Student: The target is a bacterial polymerase nucleotidyl transferase domain-containing protein: MIPELNQSGVLPPFIPEQGPTDPAGMAPYKTTITEFIHRYAHTFERRAILRGLLDYRRKLKSIGVRNGFQWLDGSFVEDVELNRGRPPSDVDIVTFALRPTNDLELWKKLVYENTDLFLPNEAKQKYCCDAYFVDLNTHPIHVVSNTRYWFGLFSHQRESYLWKGMVEIPIDCSDDEALEILDREAGNA

The starting nanobody, numbered sequentially, is: QVQLQESGGGLVQAGGSLRLSCKASGIILSLSDVTWYRQAPGKERELVALILFLGVETTVDSVKGRFTISRDNVQNTVYLEMNNLKPEDTAVYYCNAYSGARGRFYWGQGTQVTVSS

The two are predicted to dock like this:
Amino acid sequence: MIPELNQSGVLPPFIPEQGPTDPAGMAPYKTTITEFIHRYAHTFERRAILRGLLDYRRKLKSIGVRNGFQWLDGSFVEDVELNRGRPPSDVDIVTFALRPTNDLELWKKLVYENTDLFLPNEAKQKYCCDAYFVDLNTHPIHVVSNTRYWFGLFSHQRESYLWKGMVEIPIDCSDDEALEILDREAGNA
Amino acid sequence: QVQLQESGGGLVQAGGSLRLSCKASGIILSLSDVTWYRQAPGKERELVALILFLGVETTVDSVKGRFTISRDNVQNTVYLEMNNLKPEDTAVYYCNAYSGARGRFYWGQGTQVTVSS
Repeated sequence: MIPELNQSGVLPPFIPEQGPTDPAGMAPYKTTITEFIHRYAHTFERRAILRGLLDYRRKLKSIGVRNGFQWLDGSFVEDVELNRGRPPSDVDIVTFALRPTNDLELWKKLVYENTDLFLPNEAKQKYCCDAYFVDLNTHPIHVVSNTRYWFGLFSHQRESYLWKGMVEIPIDCSDDEALEILDREAGNA
Repeated sequence: QVQLQESGGGLVQAGGSLRLSCKASGIILSLSDVTWYRQAPGKERELVALILFLGVETTVDSVKGRFTISRDNVQNTVYLEMNNLKPEDTAVYYCNAYSGARGRFYWGQGTQVTVSS
């Protein structure tokens, strides 16, 4: 469930009523792709970004990247239209996943053959996703270090340094309902 | 101001070796996705090697076993070691870095590699 924005126009770092010590009330807020689409598809510009997100997720799954989750963040999860007078241009994503194969050389080949998934500038151009990948098959010490880095970076608003929350969704789920909702929202606009 | 400076190119005989360097100022390459591209005359720019931030480092099939990409965090430099060079490796080699912290990518000016037969 995605909480309401706080008075600063960002997702809260934790649900105020639950306090900062309850893990169930802390960001990243676990939700579904369907709920995420429903919450954020209210403008033409946002629907275009969300369609890119669904395309990005479809291609990830098509190469076998399914076992993991994604953090979603950036100005996209803020009320940037009100607060900054402009639409968002992309969504920030970190994918945390196990490799689709135990063969390291095959994995490296999948990466360089699918640079639109793994190079952020290509993902941004093609999918409107500022996309990063954390490989869960690396040594656990490195997974912890990498997770700490992205949590820290995603937990503050860039210019104000305001502490903020973010959203988490699973990779391996059907996006069909989310796409249907996205198409319905476009029809009502 | 962010700058990427490639160096280490030049003229070399077939079968020879070169080590290209991409030294950065204004960004930290160990916190960046770094790629090497090359462009031969009359051809489109093509990927040669990559190091993803917190991810794999690899070279493409056409240069596998001959080229190696590596990073020196102390020197803030990424290297492309090229062995057993062939005339078809002749190109301008470009370093590209994407900084997630800055939300931007940066290109170097390129360094010429010429392999004579």

All structures and outcomes here are computed predictions about the interface, not measurements.

What does F53→V do in the nanobody's CDR2?

Tutor: It is predicted to be severely damaging. F53 rests against the target's Y149 and W150, and with valine the complex cannot be modelled reliably. This arrangement probably depends on the ring's reach.

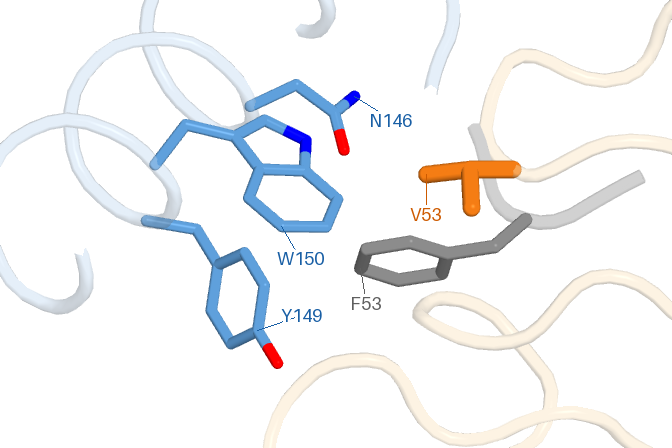
F53→V near target N146, Y149 and W150, with the old side chain gray, the new orange and target residues blue. In every panel, a dashed line is a polar contact in that particular model; the text goes by what most predictions agree on, which may be fewer bonds.

Student: What about A101→E in CDR3?

Tutor: The prediction is damaging. A101's backbone hydrogen-bonds to the target's R158. Glutamate might seem a natural partner for arginine, but no dependable complex emerges, perhaps because the longer side chain fits poorly.

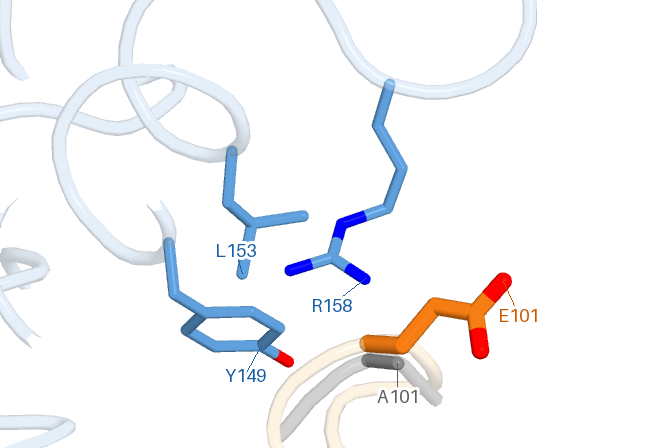
A101→E near target Y149, L153 and R158.

Student: And L54→I in CDR2?

Tutor: That is predicted to be very damaging. L54 touches the target's N146 and W150, while the isoleucine design has no trustworthy placement. Branching closer to the backbone may spoil the fit.

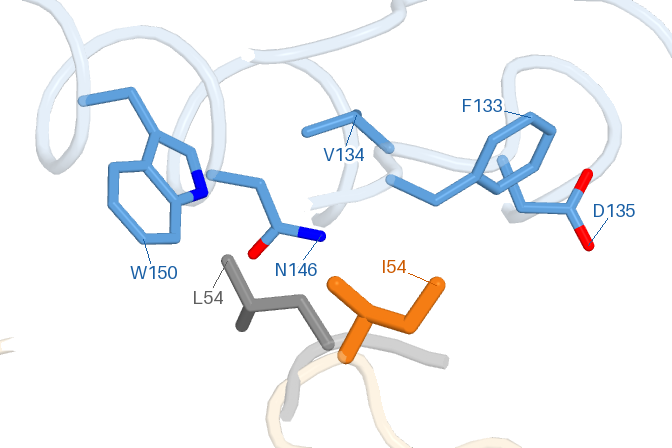
L54→I, overlaid on the earlier pose, near target F133, D135, N146 and W150.

Student: Suppose F53→V comes with E57→D?

Tutor: The pair is predicted to be heavily damaging. E57's backbone hydrogen-bonds to the target's K108 in the parent sequence, but this design's placement is uncertain. F53→V alone does similar harm, so we learn little about aspartate.

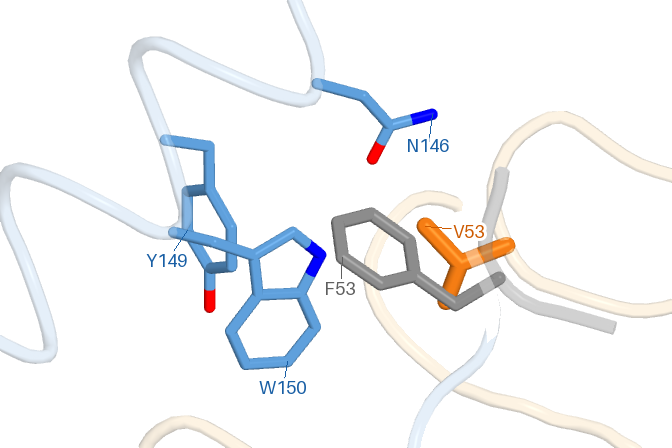
F53→V near target N146, Y149 and W150.

Student: How do Y98→F and F105→Y fare together in CDR3?

Tutor: They are predicted to be damaging. F98 still touches the target's P120 and Y132 but lacks the hydroxyl that bonded to D130 and Y132. Y105 adds a hydrogen bond to the target's N121 backbone, while the binder's D33 loses P120 and A101 loses R158. Neither mutation can be blamed individually.

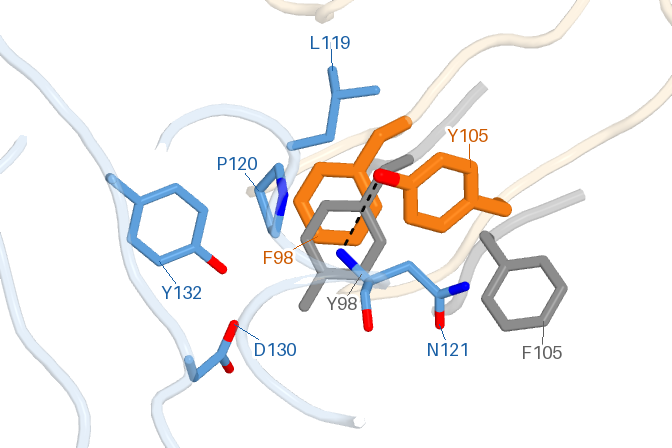
Y98→F and F105→Y near target P120, N121, D130 and Y132.

Student: What happens with G100→S?

Tutor: It is predicted to be tolerated, with little change. Glycine only grazes the target's Y132 and R158, whereas serine meets Y132 and W150 and hydrogen-bonds to Y149. These contacts bring no clear gain, so the parent sequence stays.

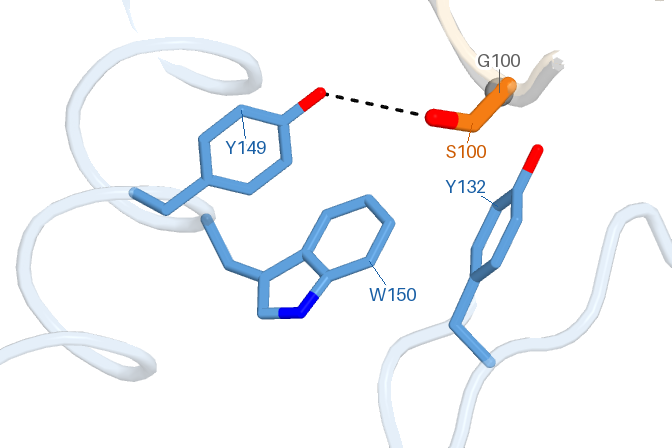
G100→S near target Y132, Y149 and W150.

Student: And F53→L?

Tutor: Leucine is predicted to be strongly damaging, and leaves no reliable complex. Hydrophobicity alone seems unable to replace a flat ring against the target's Y149 and W150 in this arrangement.

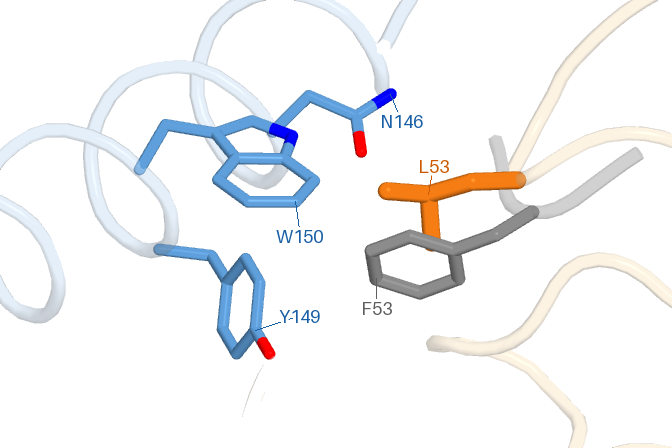
F53→L near target N146, Y149 and W150.

Student: What does Y98→N do?

Tutor: This mutation is predicted to be advantageous, and enters the parent sequence. Asparagine gives up tyrosine's hydrogen bonds, merely brushing the target's P120 and N121, and the nanobody shifts. Its A101 now meets Y132 and W150 and its L54 reaches H142, while F53 leaves Y149 and W150. The benefit probably comes from this repositioning.

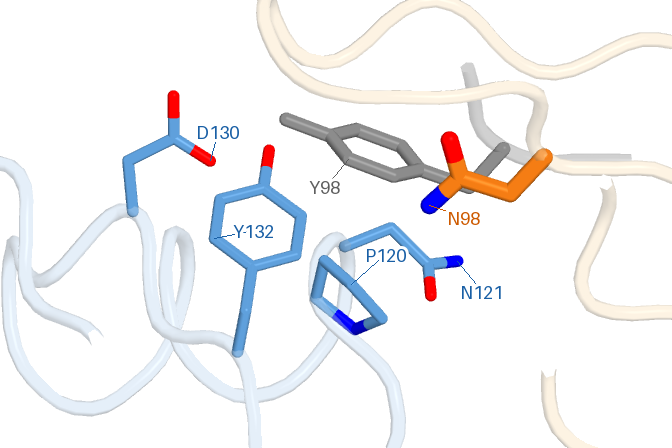
Y98→N near target P120, N121, D130 and Y132.

Student: How about V56→L in CDR2?

Tutor: It is predicted to be damaging. Both side chains touch the target's K108 and V111. Elsewhere, the binder's F53 returns to Y149 and W150 and L54 loses H142, so the extra bulk may disturb the new seating.

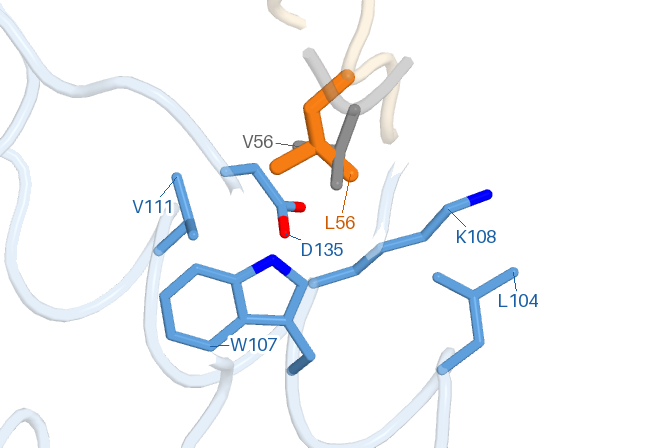
V56→L near target W107, K108 and V111.

Student: And G103→K in CDR3?

Tutor: The prediction is tolerated, essentially neutral, and it isn't kept. Where glycine skims the target's D130 and Y132, lysine forms salt bridges with D92 and D130. However, it lies beside the positive R158, and the binder's A101 loses Y132 and W150, which may cancel the gain.

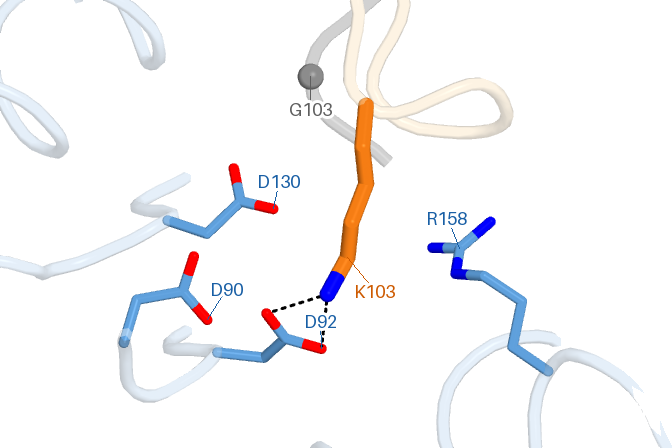
G103→K near target D90, D92, D130 and R158.

Student: What if F53→V is now combined with F105→E?

Tutor: Together they are predicted to be advantageous, and both join the parent sequence. E105 keeps phenylalanine's contact with the target's N121 and adds a hydrogen bond. F53 by now only brushes N146, which may explain why valine, with no steady contact, is acceptable here. The binder's L54 moves from H142 and N146 to F118 and F133, L52 gains L119, and E57 loses its bond to K108. The credit cannot be divided between the mutations.

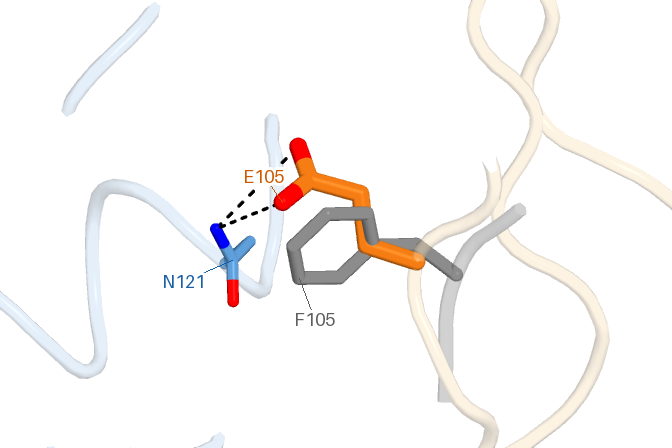
F105→E beside target N121.

Student: What about T58→D in CDR2?

Tutor: That is predicted to be severely damaging. T58 nestles against the target's K108 and Y112, and aspartate yields no credible complex despite the nearby lysine. Threonine's compact, branched shape may be what fits.

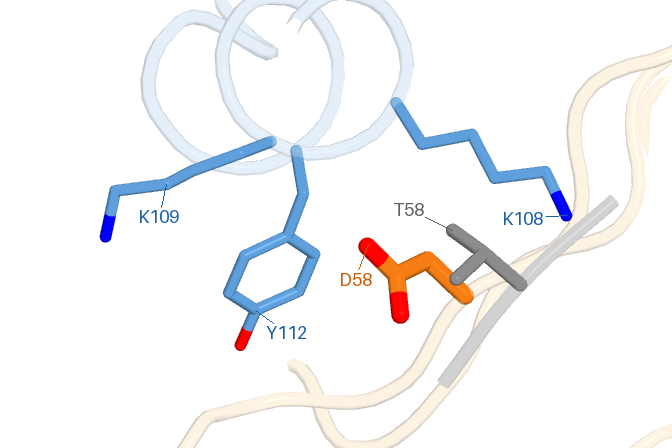
T58→D near target K108, K109 and Y112.

Student: And L54→K?

Tutor: Lysine is predicted to be damaging. It trades leucine's contacts with the target's F118 and F133 for a hydrogen bond to N146. The binder's L52 also loses L119, and D61 its backbone bond to Y112. This aromatic patch apparently prefers leucine's nonpolar shape.

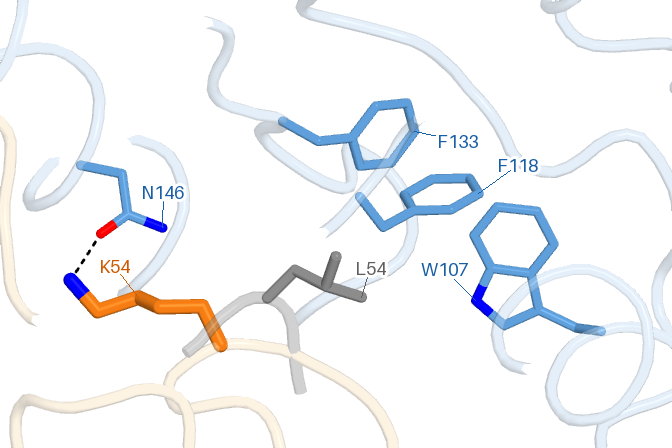
L54→K near target W107, F118, F133 and N146.

Student: How do L52→Y and V56→M do together?

Tutor: The combination is predicted to be highly damaging. L52 lies against the target's L119, and V56 against W107, K108 and V111. Enlarging both leaves the placement unresolved. Crowding is plausible, though either could be responsible.

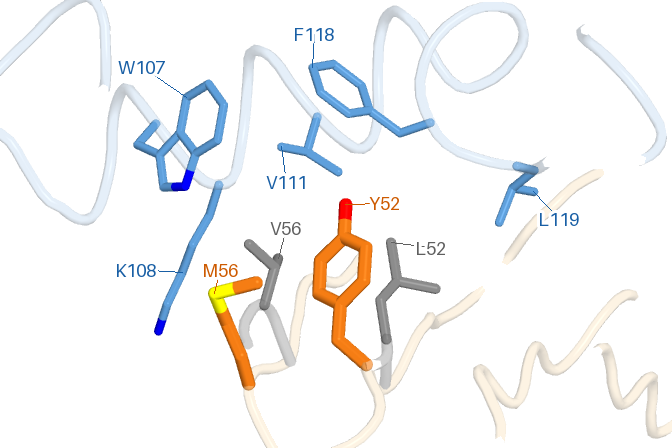
L52→Y and V56→M, overlaid on the earlier pose, near target W107, K108, V111, F118 and L119.

Student: What does R102→V do in CDR3?

Tutor: It is predicted to be very damaging. R102 forms salt bridges with the target's D73 and D92, bonds to Y132 through its backbone and leans on R158. Valine retains only a glancing touch of R158. Losing the positive charge at this acidic patch is the likely cause.

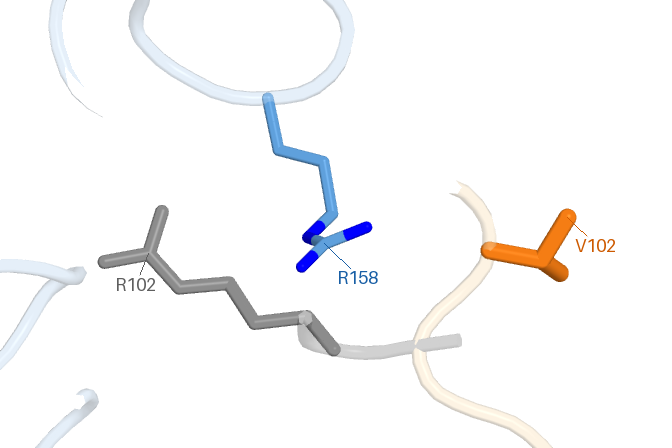
R102→V beside target R158, with the old binder overlaid on the new pose.

Student: And T58→Q?

Tutor: Glutamine is predicted to be badly damaging, with no dependable complex. It is uncharged, so charge alone cannot explain this position's sensitivity. The space by the target's K108 and Y112 seems to suit threonine's shape.

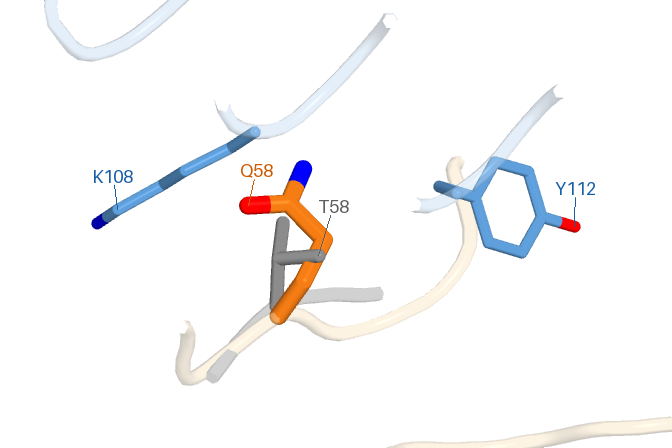
T58→Q near target K108 and Y112.

Student: What about N98→R?

Tutor: Arginine is predicted to be advantageous and is carried forward. Asparagine hardly reaches the target's N121, whereas the longer side chain lies against P120, and the binder's D61 gains packing with Y112. No salt bridge appears for R98, so reach may matter more than charge.

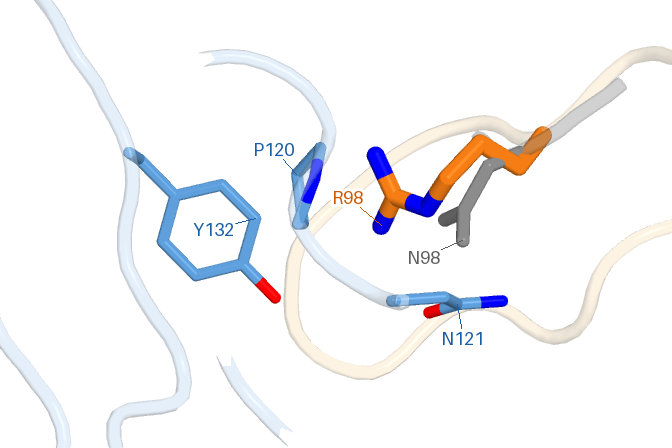
N98→R near target P120, N121 and Y132.

Student: Which design is best overall?

Tutor: The one carrying F53→V, Y98→R and F105→E, which is predicted to be far better than the start and has a confidently modelled interface: QVQLQESGGGLVQAGGSLRLSCKASGIILSLSDVTWYRQAPGKERELVALILVLGVETTVDSVKGRFTISRDNVQNTVYLEMNNLKPEDTAVYYCNARSGARGREYWGQGTQVTVSS

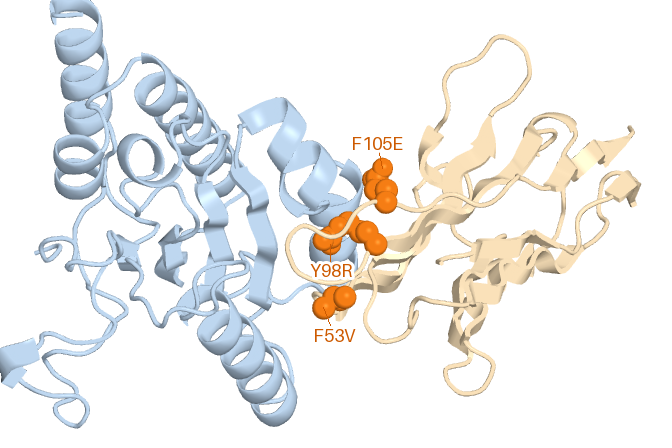
The final complex, with the target pale blue, the binder pale orange and side chains differing from the start as orange spheres.

Student: So what does this target want from a binder?

Tutor: The predictions favor closely fitted, mostly nonpolar side chains in and around CDR2: L52 against the target's L119, L54 against F118 and F133, V56 against W107, K108 and V111, and T58 against K108 and Y112. The binder's L47, L50, V60 and D61 also gather around Y112, with D61 forming a salt bridge to K109.

In CDR3, they favor a positive R102 facing the target's acidic patch, D92 and D130 in the final model, and a small A101 beside W150 and L153. A long R98 reaches P120, and E105, favored together with V53, sits at N121.

They argue against enlarging position 56, replacing T58 with aspartate or glutamine, putting isoleucine or lysine at 54, or stripping the charge from 102. Position 53 appears to need its ring only while it rests on Y149 and W150, and extra hydrogen bonds or salt bridges do not by themselves improve the prediction.